The target is a bacterial DUF465 domain-containing protein.

Target sequence: MFHEYRDEIHALKMNNAHFEKIFDEHNDLDQKIKNAEDGIEHLSNTEIEVLKKQKLRLKDEVYAMILEYRKTANK

Starting minibinder sequence: PPARPAGMSPAEAAEYERRRDEIEAEADRLFADDTDETSSLWFKFVFILGFMDSADAAGAKVLIRQIDGLKRRFDDPRYQRLFDEMKALLQ

The predicted pose of the binder on its target:
Amino acid sequence: MFHEYRDEIHALKMNNAHFEKIFDEHNDLDQKIKNAEDGIEHLSNTEIEVLKKQKLRLKDEVYAMILEYRKTANK
Amino acid sequence: PPARPAGMSPAEAAEYERRRDEIEAEADRLFADDTDETSSLWFKFVFILGFMDSADAAGAKVLIRQIDGLKRRFDDPRYQRLFDEMKALLQ
Repeated sequence: MFHEYRDEIHALKMNNAHFEKIFDEHNDLDQKIKNAEDGIEHLSNTEIEVLKKQKLRLKDEVYAMILEYRKTANK
Repeated sequence: PPARPAGMSPAEAAEYERRRDEIEAEADRLFADDTDETSSLWFKFVFILGFMDSADAAGAKVLIRQIDGLKRRFDDPRYQRLFDEMKALLQ
């Protein structure tokens, strides 16, 4: 993945404000989950699982952007 | 094409590329199992690897801080070694 899509990953960051928004959202979710697991924030197990699913959706979105960039770059 | 880190001789640039290829290959092996923890780490790697080639001195410091945060969160020796290699490349 990282080796195979190196150029696509590089291009995402340099030319895509949408990627930056997704990256920031993922960081916020990651911090909320970490705080809840460390006992700093009080979330139920169900609430933590919702946040984890939202993180996975953001990963899938970035992966789709990588694949789409590859198709566009081949034009 | 993306800019390479400034001030490298041809030999230094070749060594950089070889070490980066190894980092990427190791990351691909480590993230083959898509878990909640590896998903979070995956995002950080996309960010760091995407910026590494074009980072100036200030950008490199930002990336090093991100790596140091990852080292505090992920105790696995394989990830720790990978993080150390990434930091070495940013010096």

All structures and effects on binding described here are computed predictions, not measurements.

What does F45K, in the binder's second helix, do to the starting design? Predicted affinity is lower than for the template, meaning the best design so far. Binder Phe45 rests against Phe2 in the target's N-terminal loop, whereas the lysine variant cannot be placed reliably on the target. A charge is probably unwelcome beside that aromatic ring.

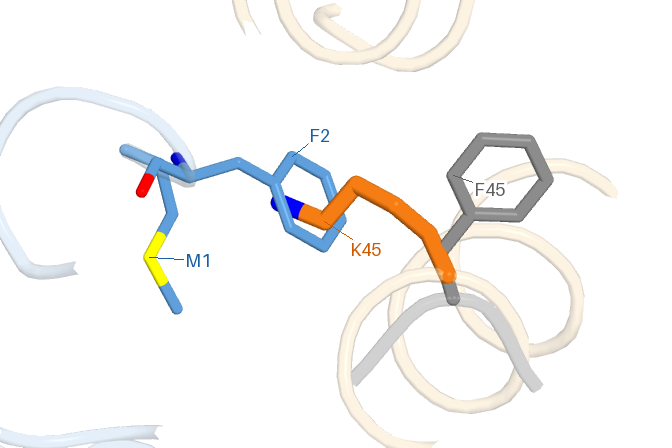
F45K laid onto the template's pose near target Met1 and Phe2, with the old side chain gray, the new one orange and target residues blue. Only one of the repeated predictions is pictured each time, with dashes for its possible hydrogen bonds; the discussion ignores those that don't recur across predictions.

How does W42Q, in the same helix, fare? It is predicted to impair binding. Binder Trp42 spans target Met1, Phe2, Lys59 and Val62, linking the loop to a helical surface. With glutamine, no dependable complex emerges, which suggests that a smaller, polar side chain cannot replace the broad indole ring.

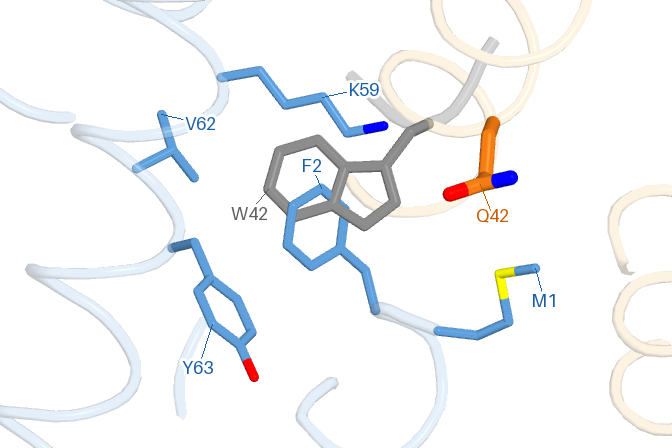
W42Q with target Met1, Phe2, Lys59, Val62 and Tyr63.

What about the neighboring substitution F43N? This variant is inferior by the score. Binder Phe43 nestles among target Ile22, Phe23, His26, Lys59 and Val62. Asparagine leaves the binding mode uncertain, probably because it is too short and polar for this largely nonpolar pocket.

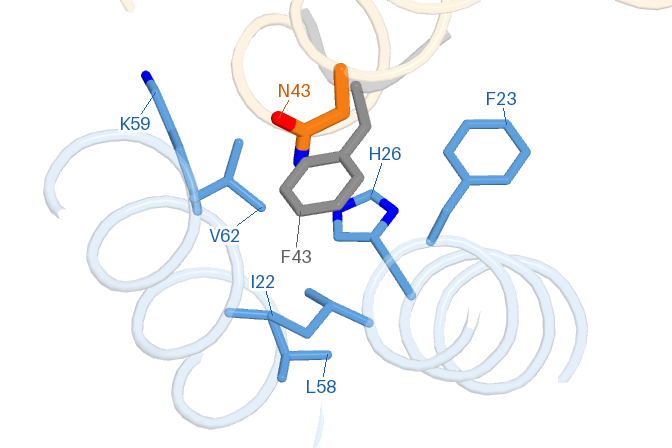
F43N laid onto the template's pose among target Ile22, Phe23, His26 and Val62.

Does G50A, farther along the second helix, matter? It is predicted to be tolerated, with no real gain, so the template stays. The backbone of binder Gly50 hydrogen-bonds to target His10, while Ala50 touches target Ile9 instead. The two interactions may be of similar worth.

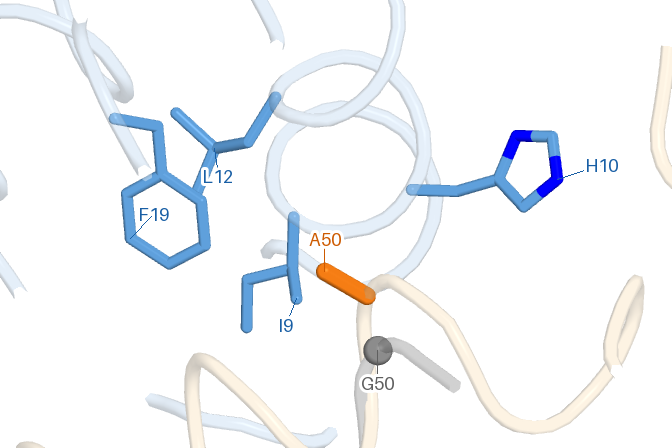
G50A with target Ile9, His10, Leu12 and Phe19.

What follows from adding a hydroxyl through F51Y? Predicted affinity is about the same, and the substitution is not kept. Either ring at binder position 51 lies against target Lys13, and the hydroxyl appears to find no partner.

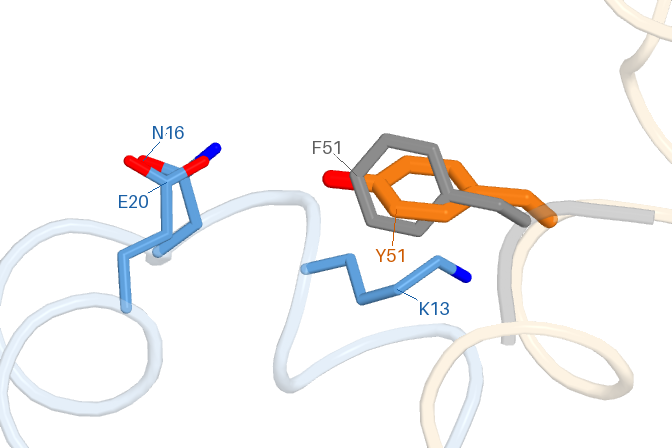
F51Y with target Lys13, Asn16 and Glu20.

How does E24S+F43Q compare with the template? The pair is predicted to be damaging. Glu24, in the binder's first helix, contacts target Phe2, hydrogen-bonds to target His3 and forms a salt bridge with target Arg6. Replacing it along with the binder's Phe43 ring yields no trustworthy arrangement of the chains, and this variant cannot apportion the harm.

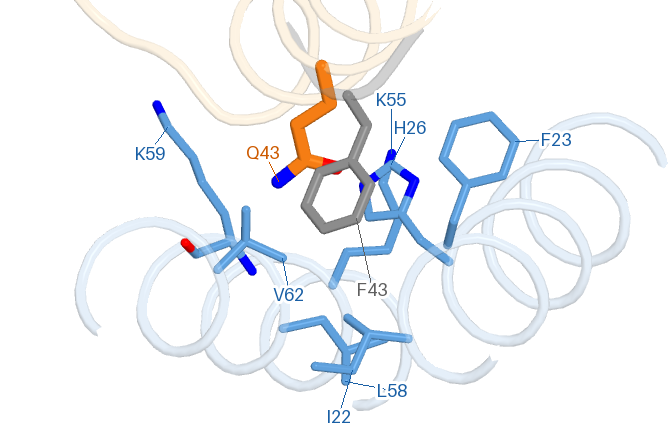
F43Q from the paired variant, laid onto the template's pose near target Phe23, His26, Lys59 and Val62.

What is the effect of L49F, in the second helix? Predicted affinity is higher, and this variant becomes the template. Binder residue 49 meets target Phe2 both before and after, while a few first-helix contacts disappear. A larger aromatic face may fit that ring better, but the contacts alone do not explain the gain.

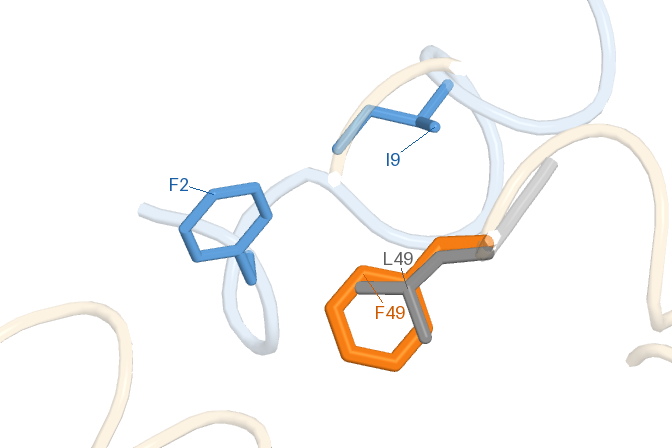
L49F with target Phe2 and Ile9.

What happens with F47W+F51D? Together they are predicted to improve binding, and both are carried forward. In the template, binder Phe47 touches target Phe23. Trp47 keeps that contact, reaches target Lys13 and Glu20, and makes a backbone hydrogen bond with the lysine. Binder Asp51 stays against the same lysine and adds a salt bridge. Nearby, binder Val46 shifts from target Phe19 to Phe23. Wider coverage and charge pairing could both contribute, but neither substitution is tested alone.

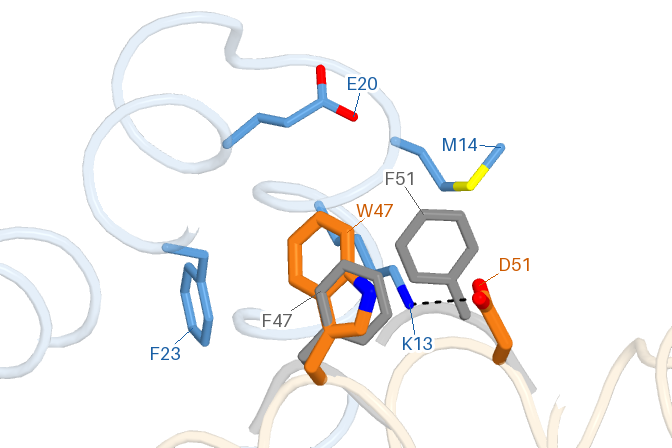
F47W+F51D with target Lys13, Met14, Glu20 and Phe23.

How does the new template respond to D28L, in the first helix? Predicted affinity is far lower. Binder Asp28 hydrogen-bonds to the backbone of target Met1 and Phe2. Leucine still touches both residues but cannot make those bonds, and salt bridges from binder Asp21 to target Arg6 and binder Arg73 to target Asp30 also vanish. The exposed backbone of the target's loop seems to need a polar partner.

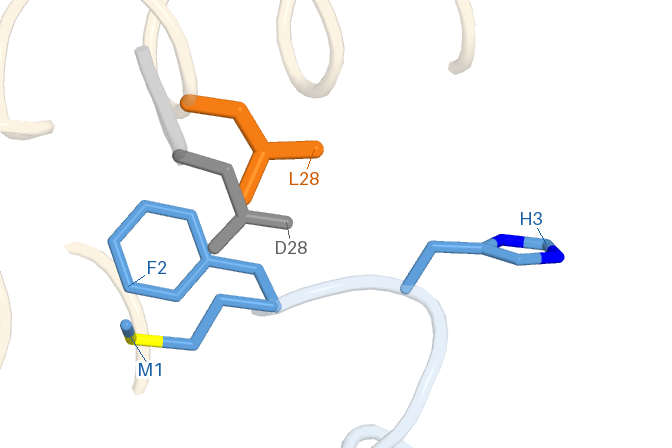
D28L with target Met1, Phe2 and His3.

Where does F45L stand? It is predicted to be harmless, though without benefit, so the template keeps Phe45. Leucine maintains the contact with target Phe2, and the binder's first helix picks up contacts with target His3 and Arg6. Set beside the lysine result, this suggests that position 45 needs nonpolar character more than a ring.

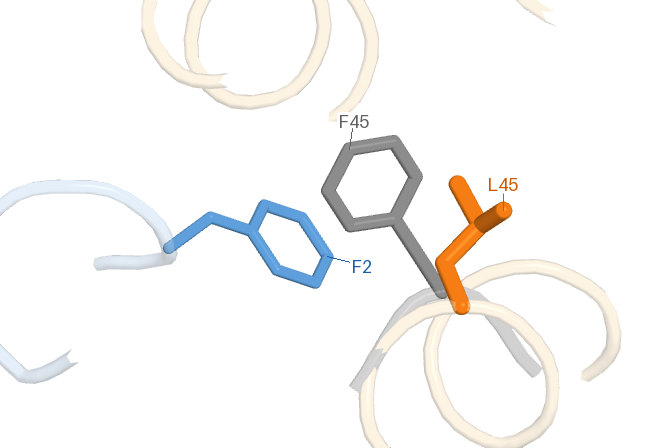
F45L beside target Phe2.

What comes of D28W+F45I? The combination is predicted to be harmful. Binder Trp28 only grazes target Met1 and Phe2, without aspartate's hydrogen bonds, and binder Ile45 has no lasting contact with the target. Binder Glu24 and Ala27 also lose touch with target Phe2. The D28L result makes the missing aspartate a plausible cause, although isoleucine may contribute.

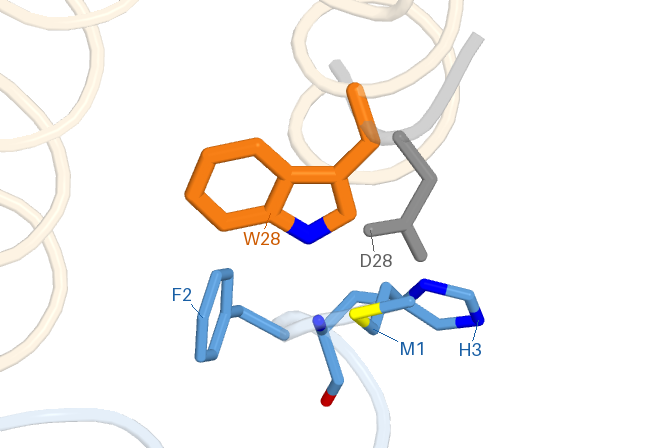
D28W from the paired variant, with target Met1, Phe2 and His3.

What does E24N do? It is predicted to impair binding. Binder Asn24 still touches target His3 but gives up glutamate's hydrogen bond to it, along with the contact with target Phe2 and the salt bridge to target Arg6. That arginine also trades binder Asp21 for Asp53. The shorter, neutral amide probably lacks the reach and charge this site favors.

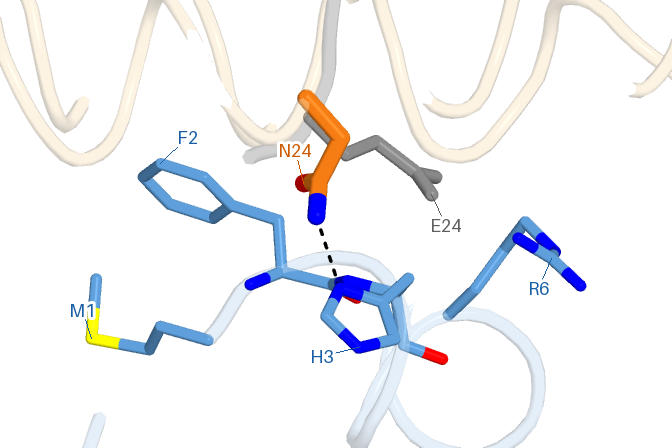
E24N with target Met1, Phe2, His3 and Arg6.

How does F43Q behave on its own? It is far inferior by the score. The template's Phe43 is surrounded by target Ile22, Phe23, His26, Leu58, Lys59 and Val62, whereas the glutamine variant has no well-defined placement. As with asparagine, a polar amide appears to be a poor substitute for the ring, even with binder Glu24 intact.

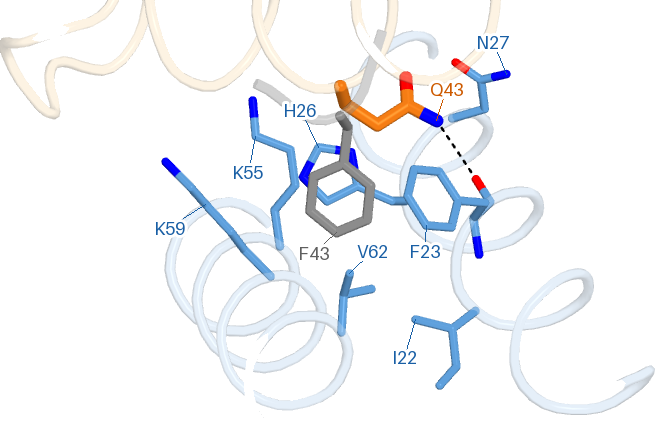
F43Q with target Ile22, Phe23, His26, Lys59 and Val62.

What results from S39T, early in the second helix? It is predicted to be advantageous and joins the template. Binder Ser39 only brushes the target, while Thr39 settles against target Lys55 and Leu56. Binder Asp34 also gains contact with target Leu56, and binder Phe49 with target Arg6. Threonine's extra methyl group plausibly fills a small gap.

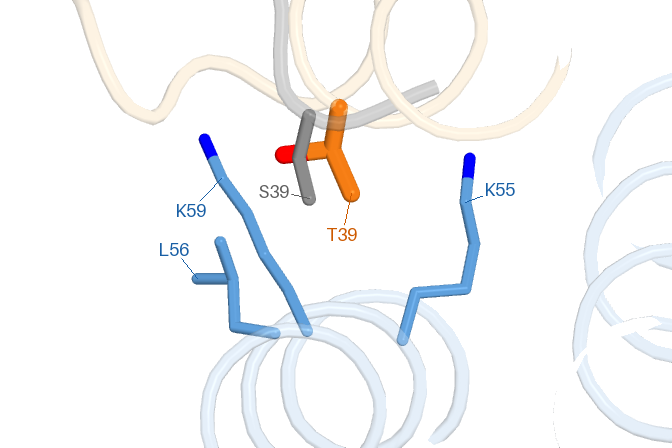
S39T with target Lys55, Leu56 and Lys59.

And F31T, in the first helix? This variant is superior by the score and becomes the template. Binder Phe31 leans on target Phe2, but Thr31 hardly reaches it. Elsewhere, binder Val46 gains target Ile9 and binder Phe49 loses target Arg6. The contacts offer no clear explanation, though removing a ring might ease crowding around target Phe2.

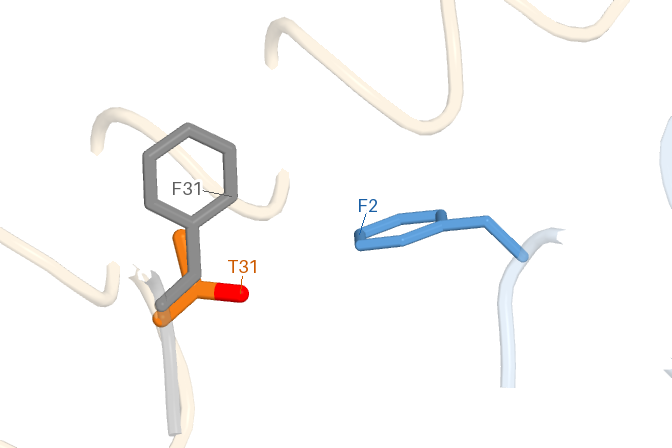
F31T near target Phe2.

How is E24I received? It is predicted to be severely damaging. Binder Ile24 remains against target Phe2 and His3, but forms neither the hydrogen bond to His3 nor the salt bridge to target Arg6. Binder Asp53 pairs with that arginine without rescuing the variant. Together with E24N, this implies that glutamate's polar interactions matter more than simple contact.

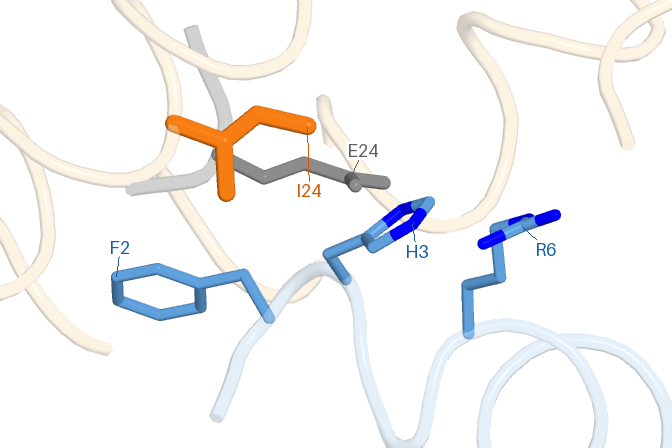
E24I with target Phe2, His3 and Arg6.

What about D21A, one helical turn away? Predicted affinity is essentially unchanged, and the template is retained. Binder Asp21 hydrogen-bonds to target His3 and pairs with target Arg6, while alanine merely touches the histidine. Binder Glu24 also loses its bridge to the arginine, but binder Asp53 forms one, perhaps compensating. Since Asp53 does the same in E24N and E24I, their penalty probably involves more than a lost salt bridge, possibly the hydrogen bond from binder Glu24 to target His3.

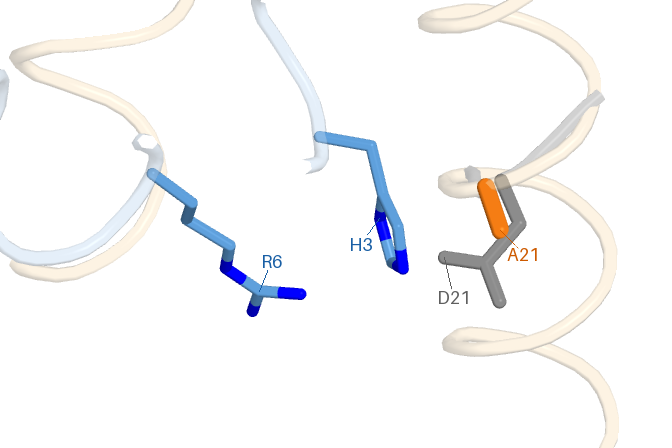
D21A with target His3 and Arg6.

The best design overall carries F31T+S39T+F47W+L49F+F51D. Its predicted affinity is far higher than that of the start, and its interface is modelled with confidence.

Final sequence: PPARPAGMSPAEAAEYERRRDEIEAEADRLTADDTDETTSLWFKFVWIFGDMDSADAAGAKVLIRQIDGLKRRFDDPRYQRLFDEMKALLQ

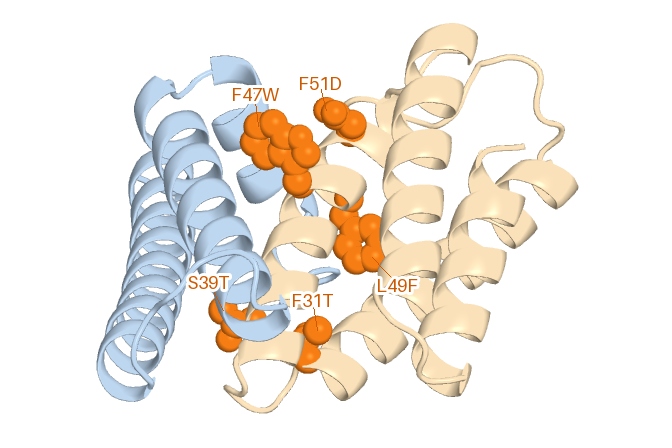
The whole final complex, with the target pale blue, the binder pale orange and side chains that differ from the start as orange spheres.

Against this target, the predictions favor an aromatic center on the binder's second helix: Trp42 spanning the target's N-terminal loop and Val62, and Phe43 in the pocket around target Phe23, His26 and Leu58. Target Phe2 is well served by phenylalanine at binder position 49 and phenylalanine or leucine at 45, while threonine is preferred to phenylalanine at 31. Binder Thr39 suits target Lys55 and Leu56, and binder Trp47 and Asp51, as a pair, suit the surface around target Lys13.

On the binder's first helix, the predictions favor two carboxylates: Glu24 for target His3 and Arg6, and Asp28 for the target's N-terminal backbone. Binder positions 21 and 50 are more forgiving, each accepting alanine. The changes to avoid are polar amides at binder positions 42 and 43, lysine at 45, and loss of the acid at 24 or 28, even to a nonpolar side chain that still touches the target.